# Designing a minibinder against a Bacillus cereus PPC domain

A binder at this site has two kinds of chemistry to satisfy. The strands of the target, a PPC domain-containing protein from Bacillus cereus, expose tyrosines and aliphatic side chains, while the neighbouring loops offer charges, amides and backbone carbonyls. Covering the first means displacing water, and approaching the second means replacing the hydrogen bonds that water supplies.

Target sequence: MSTQKGNPQEKGRNQDQEPNQNVEEASILTFPAQIKGSLVGDDSLDVYKVTVNEPKNLHIAVQNENKIGMTWVLHHESDLQQYVAYGKEQGDSIIESYQAKPGTYYLYVYKYTNQNGTYQLSVN

Starting binder, 89 residues: QNEELNKEIFDELRLLFFQFLKKLLNVSSVEEFEEAVKEFLEELEPEFEERKDEMDEEAEERYYELLREMMEEIIKRYKKLVRREKAAQ

Predicted complex (target, then binder):
């Protein structure tokens, strides 16, 4: 029935694309990633898709530029109810490393207060 | 005042709030929002009951302050959603 007219889908770049709140709307990250994002008003949760092609130690860091109540959580695509890692505060940085097996992961950056702000995300 | 234990307890609260925010991704009505809030509070109560005796008075006060900030965000979103639904009648 449907013939897919192949238009190479532009691969996501290391950019926060709004709205960025569902796994279907997740911004795609490629290594190494450096992304600016924002959490403003009802945009309190950004979602990024991270694809790991070979075993690697993922180093995830979020710089909390406006000192707001924010952090991040990492899920494997096989279980979006249980995290595999979450960010640990070290000053204005929210950092953790995770030994990732090959697969697809979703990285959620969220605020837990009514403050607004921007952040710098790096994934290496 | 065990700072590592307090950090763990606060992280648990933040993770519960994260689960709430994920539910909101698929919420479009006041009724669905209210159900998500109910679920958040029902999950929070037993975790707080488990942890409350491990916090001193200062840590407990900071825990309540964090929770109050979360509730302020919830209330703000709720009011917006209620107004949006009324405007659509």
């Amino acid at each position: 029935m449907s013939t897919q007219k192949g238009n190479p889908q532009e691969k996501g770049r290391n950019q926060d694309q709004e709205p960025n709140q569902n796994v279907e709307e997740a911004s795609i990250l490629t290594f190494p990633a450096q992304i600016k994002g924002s959490l403003v008003g009802d945009d309190s949760l950004d979602v990024y898709k991270v694809t790991v092609n070979e075993p690697k130690n993922l180093h995830i860091a979020v710089q909390n530029e406006n000192k707001i109540g924010m952090t991040w959580v990492l899920h494997h695509e096989s279980d979006l109810q249980q995290y595999v890692a979450y960010g640990k505060e070290q000053g204005d940085s929210i950092i953790e490393s995770y030994q990732a097996k090959p697969g697809t992961y979703y990285l959620y950056v969220y605020k837990y207060t009514n403050q607004n702000g921007t952040y710098q995300l790096s994934v290496n | 005042q065990n700072e590592e234990l307090n950090k763990e307890i606060f992280d648990e609260l933040r993770l519960l709030f994260f689960q709430f925010l994920k539910k909101l991704l698929n919420v479009s009505s006041v009724e669905e929002f209210e159900e998500a809030v109910k679920e958040f509070l029902e999950e929070l109560e037993p975790e707080f009951e488990e942890r409350k005796d491990e916090m001193d008075e200062e840590a407990e006060e900071r825990y309540y302050e964090l929770l109050r900030e979360m509730m302020e965000e919830i209330i703000k979103r709720y009011k917006k959603l209620v107004r949006r639904e009324k405007a659509a009648q």

All structures and effects described here come from computation rather than experiment. Each candidate carries two replacements made in the parent, the best design so far, which stays the same unless stated otherwise.

## Helix 1 and the target's strands

The first candidate combines R14M and R84H. Binder R14 hydrogen-bonds through backbone to target Y110 and lies against target Y112, while R84, on helix 3, has no stable contact. The variant is predicted to associate far less readily than the parent. No reliable pose emerges, so its contacts are unknown. Losing arginine's flat, charged tip beside the tyrosines is a plausible cause, although R84H may contribute.

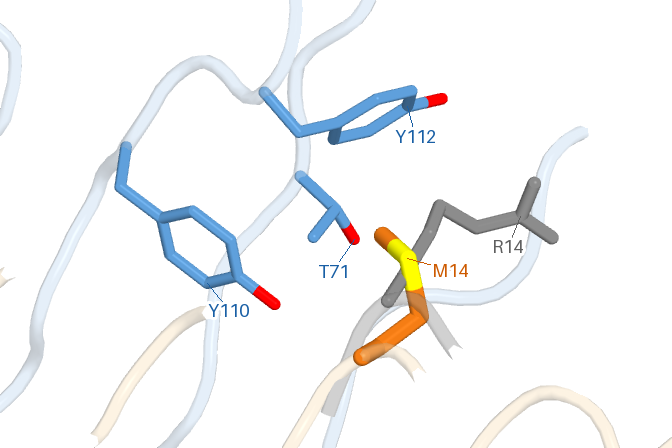
R14M near target T71, Y110 and Y112, with the old side chain in gray, the new one in orange and target residues in blue. Each close-up shows one of several predicted models, with close polar atoms joined by dashes; the text goes by what most predictions agree on, which may be fewer bonds.

Next come F18T and L25I. Binder F18 sits among target L45, V73, H75, Y108 and Y110, and binder L25 touches target N22 and L45. Following these replacements, the target is expected to be bound far worse, and the complex cannot be modelled with confidence. Threonine is probably too small and polar to cover the patch under the phenyl ring.

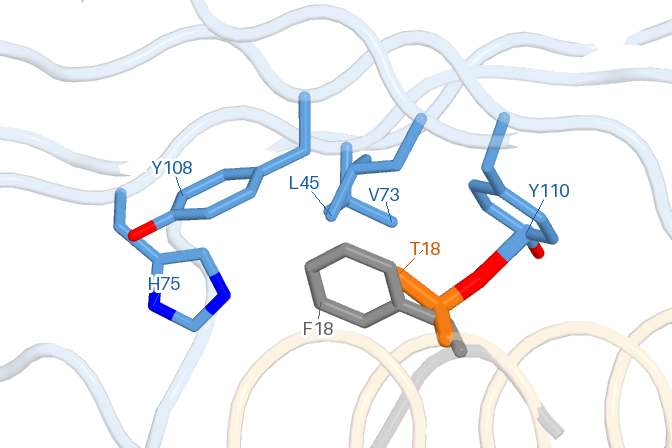
F18T with target L45, V73, H75, Y108 and Y110.

L25E and E72R alter that same leucine and a helix 3 glutamate that only grazes target N114. The prediction classes this mutant as affinity-reducing. E25 keeps target N22 but loses L45, and R72 finds no lasting partner. Elsewhere, binder E69 leaves target T113 and binder E73 comes close to the like charge of target D42. Either the lost nonpolar contact or this repulsion could be responsible.

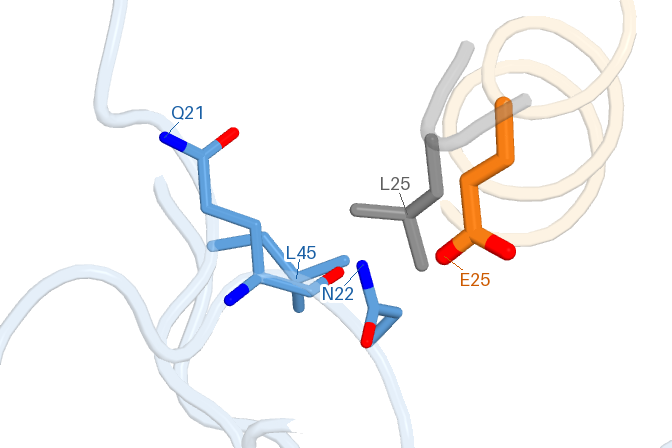
L25E with target Q21, N22 and L45.

D11S and L24K change a binder aspartate resting on target Y86 and a leucine with no regular target contact. The variant is modelled as associating less readily than the parent. The shorter S11 hardly reaches Y86, and K24 stays off the target. Weaker packing on the tyrosine may be the cost, but the two replacements cannot be separated.

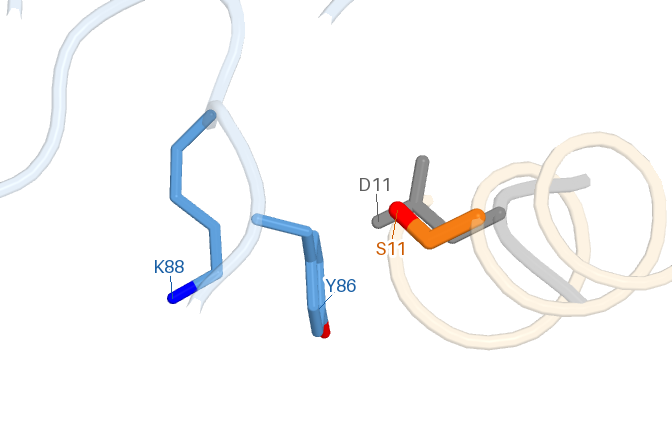
D11S with target Y86 and K88.

F18Q and L25M return to the binder ring on the nonpolar patch and the leucine beside target N22 and L45. The target is predicted to be bound far worse than by the parent, with no dependable pose. Glutamine is longer than threonine, but its amide likely pays for leaving water without restoring the ring's packing.

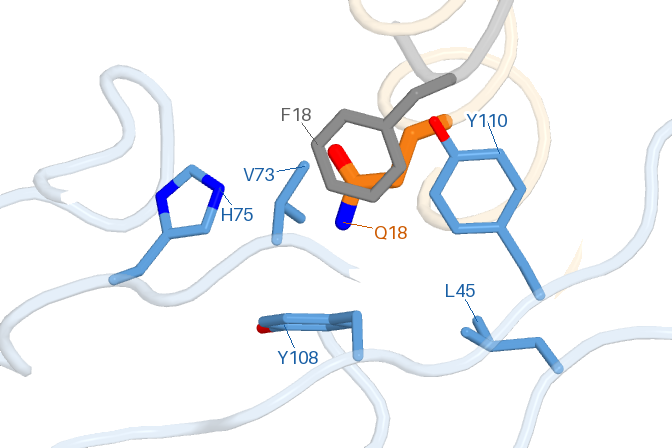
F18Q with target L45, V73, H75, Y108 and Y110.

F18R is paired with E69N, which replaces a helix 3 glutamate lying on target T113. This mutant is computed to be strongly affinity-reducing, and its placement on the target is uncertain. Arginine has bulk and a planar end, but it would bring a charge against target L45 and V73, which probably disfavors burial.

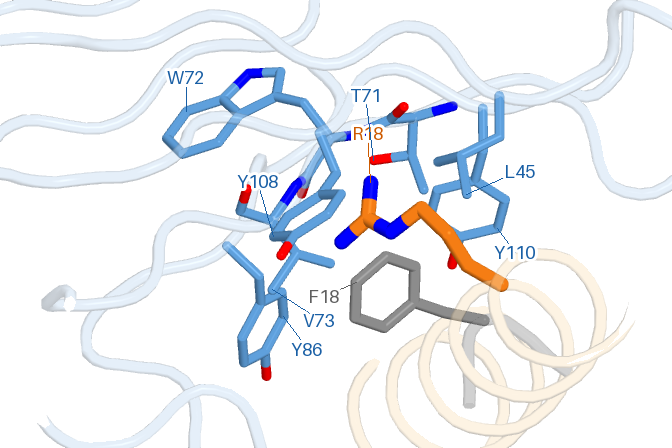
F18R laid onto the parent's pose, with target residues including L45, V73, Y108 and Y110.

K22V and L25N act on successive turns of helix 1. Binder K22 hydrogen-bonds to the backbone of target L80 and leans on target Y108, while L25 meets target N22 and L45. The variant is expected to associate less readily than the parent. V22 holds no contact, and N25 trades leucine's packing for a hydrogen bond to the backbone of target Q21. That bond apparently does not make up for the losses.

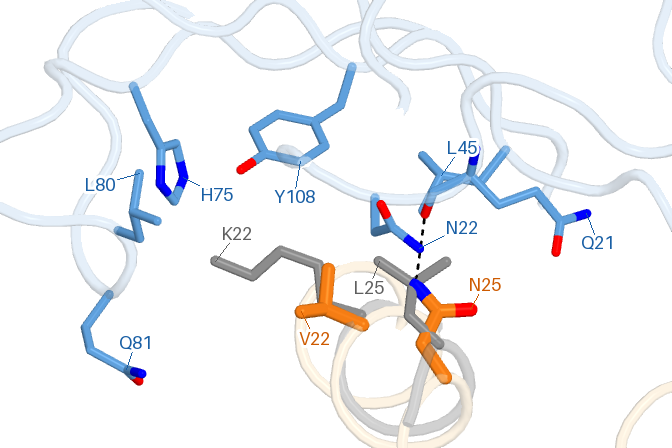
K22V and L25N with target residues including Q21, L45, L80 and Y108.

F18T appears again, now with E69L, changing the binder residues over the nonpolar patch and target T113. Predicted binding is far worse than the parent's, and no trustworthy pose is found. The same result with two different companion replacements suggests that loss of the ring is the main cause.

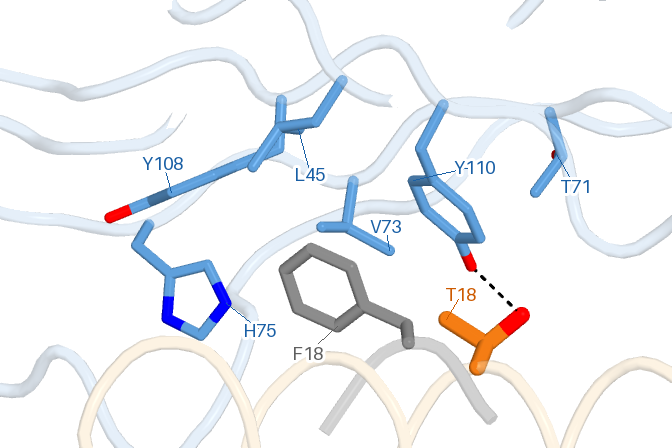
F18T with target L45, T71, V73, H75, Y108 and Y110.

## The binder's periphery and the target's loops

V27A lies in a binder loop and E39T in helix 2, and neither original residue has a persistent target contact. The mutant is predicted to be affinity-enhancing and becomes the parent. The new side chains also stay off the target. Binder R14 gains a salt bridge with target E89 and binder K76 meets target N114, while binder K22 and L25 lose target Y108 and N22, respectively. A small shift in how the helices sit is possible, but the contacts do not explain the gain.

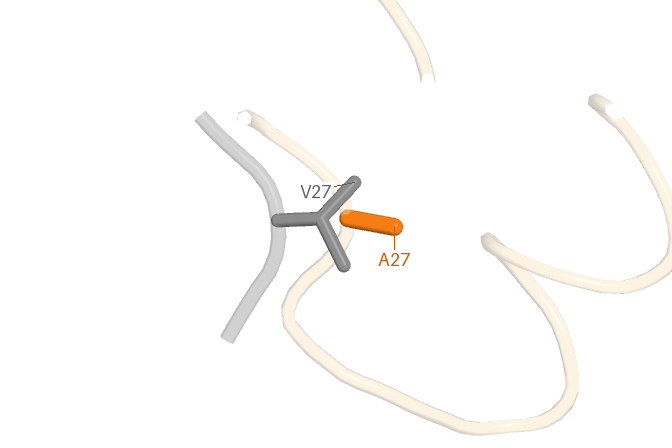
V27A, with no target residue near enough to be drawn.

D11G and E73D shorten binder residues that now touch target Y86 and T113, respectively. The variant is computed to associate less readily than the parent. G11 makes no steady contact and D73 moves to target N114. Binder L15 also loses target Y86 and binder K76 loses target N114, though binder L25 picks up target Q21. As with D11S, Y86 is less well covered, and glycine may also loosen the helix.

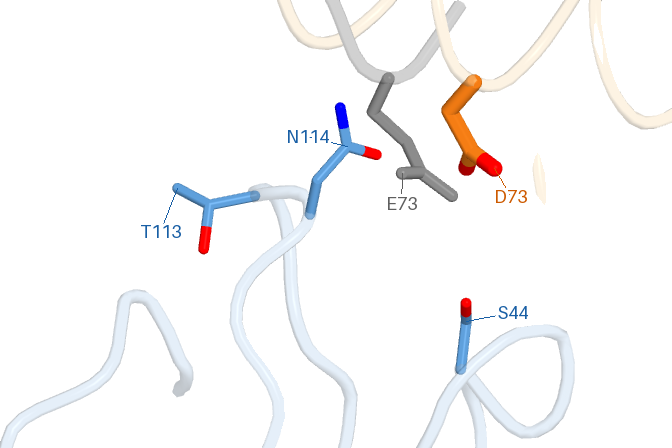
E73D with target S44, T113 and N114.

R77W and K80N remove two positive charges from helix 3. Binder R77 hydrogen-bonds to target S44 and the backbone of target D42, and binder K80 packs and forms a salt bridge with D42. Following these replacements, the target is predicted to be bound better, and this candidate becomes the parent. W77 both hydrogen-bonds to S44 and packs against it, while N80 hydrogen-bonds to D42. Binder K22 regains target Y108, and binder R14 loses its bridge to target E89. An indole offers a broad surface as well as a donor, which may outweigh an exposed salt bridge, though neither replacement is tested alone.

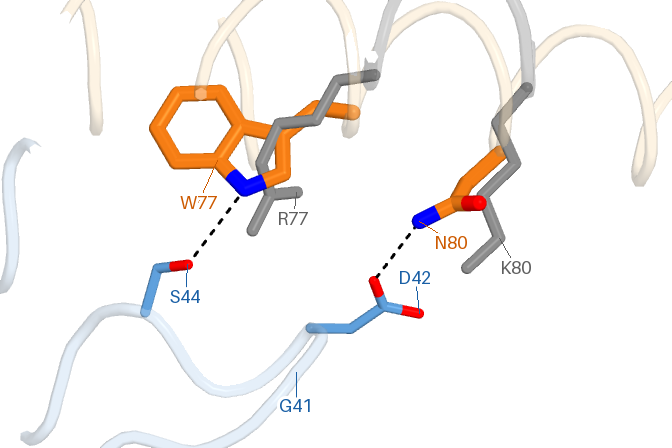
R77W and K80N with target G41, D42 and S44.

## Helices 1 and 3 at the rim of the site

R14F and L25F replace the binder arginine beside target Y110 and Y112 and the leucine on target L45. The mutant is classed as strongly affinity-reducing in the prediction, which yields no convincing pose. Together with R14M, this suggests that nonpolar bulk cannot stand in for the arginine, although a ring at position 25 might also crowd the interface.

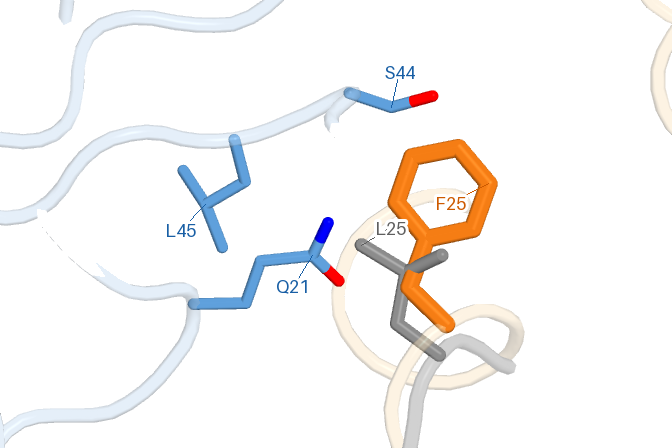
L25F laid onto the parent's pose, with target Q21, S44 and L45.

E69K and K76E reverse two charges. Binder E69 rests on target T113, and binder K76 hydrogen-bonds to the backbone of target G41 while sitting near the like charge of target K111. The variant is expected to associate about as readily as the parent. K69 still touches T113, and E76 packs on target N114. Removing the repulsion may offset the lost hydrogen bond.

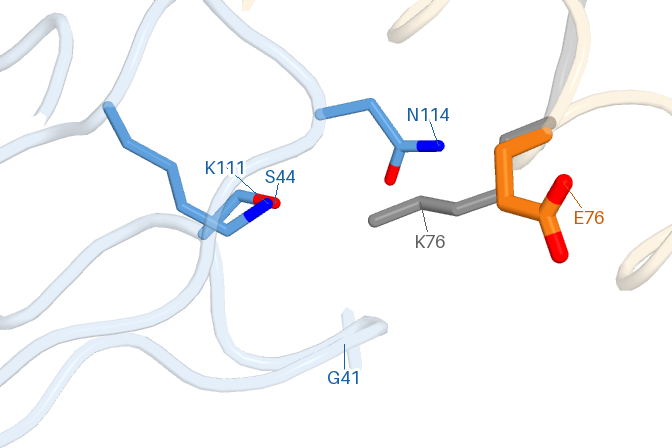
K76E with target G41, S44, K111 and N114.

L25Q accompanies K76E, replacing the binder residues that contact target L45 and G41. The target is predicted to be bound worse than by the parent. Q25 shifts to target Q21, E76 again meets target N114, and binder F17 loses target Y110, despite added packing by binder L21, E73 and W77. Since K76E is tolerated beside E69K, glutamine's departure from L45 is a plausible cause.

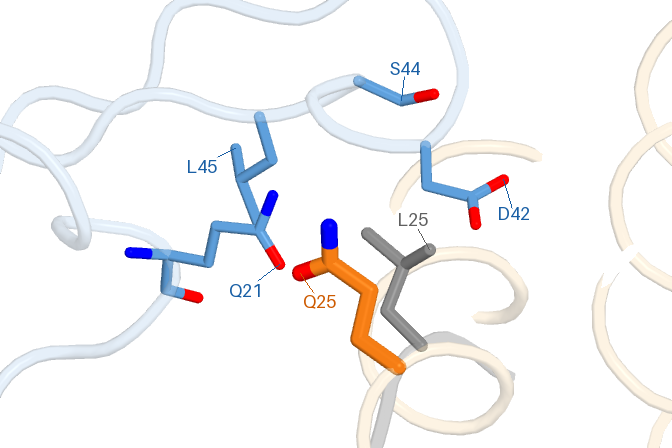
L25Q with target Q21, D42, S44 and L45.

E73Y is combined with K76E, which again removes the bond to target G41. Binder E73 hydrogen-bonds to target S44, forms a salt bridge with K111 and touches T113. The computed classification is roughly affinity-neutral. Y73 keeps the S44 bond and spreads across target K111 through N114, E76 just brushes N114, and binder R84 bridges to target D42. These gains seem to be balanced by losses, as binder F17 and K22 leave target Y110 and Y108 and binder W77 loses its bond to S44.

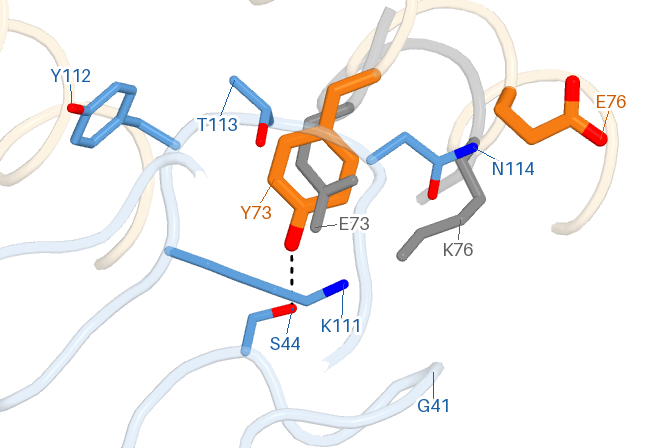
E73Y and K76E with target G41, S44 and K111 through N114.

L25Q and E73Y together change the binder leucine on target L45 and the glutamate paired with target K111. The variant is modelled as associating about as readily as the parent. Here Q25 retains L45 and adds target N22, so glutamine need not abandon that contact. Y73 covers target S44 and K111 through N114, hydrogen-bonding to K111 and the G41 backbone. Binder F17, K22 and K76 each lose a contact, which may cancel the added packing.

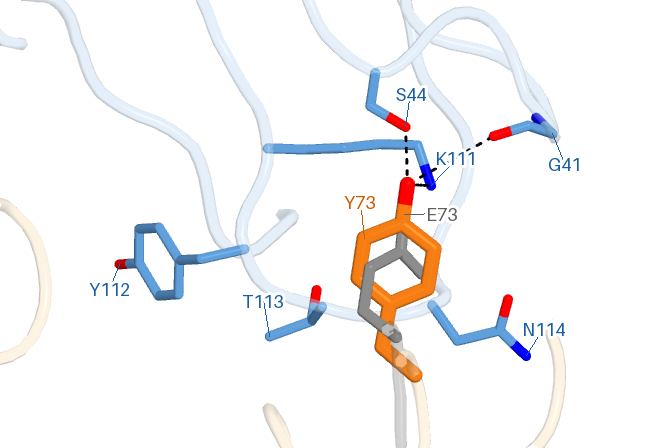
E73Y with target G41, S44 and K111 through N114.

## The interface as a whole

The best design carries V27A, E39T, R77W and K80N. It has a confidently modelled interface and is predicted to bind far better than the starting binder.

Final sequence: QNEELNKEIFDELRLLFFQFLKKLLNASSVEEFEEAVKTFLEELEPEFEERKDEMDEEAEERYYELLREMMEEIIKWYKNLVRREKAAQ

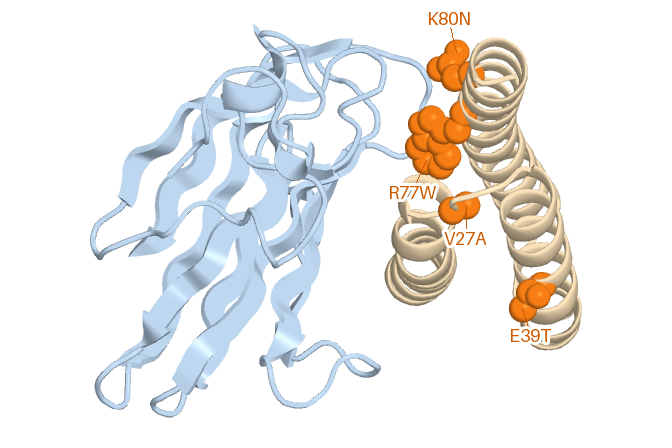
The final complex, with the target in pale blue, the binder in pale orange and the side chains that differ from the start as orange spheres.

The predictions favor keeping binder F18 over target V73, H75, Y108 and Y110, and binder R14 beside target Y110 and Y112. Every candidate with a polar or charged residue at 18, or a nonpolar one at 14, fares far worse. Around them, binder L15, F17, L21, L66 and M70 supply nonpolar cover for the target's tyrosines. The models also favor side chains with enough reach to maintain the flanking contacts: binder D11 on target Y86, binder K22 on target Y108 and binder L25 on target L45.

Along the target's loops, the predictions favor packing combined with hydrogen bonding, as binder W77 and N80 provide together at target S44 and D42. Binder position 73 accepts glutamate or tyrosine, whereas shortening it to aspartate alongside D11G is disfavored. Reversing the charges at binder positions 69 and 76 together makes little predicted difference. Extra loop contacts bring no predicted gain when helix 1 gives up contacts with the target's tyrosines in exchange.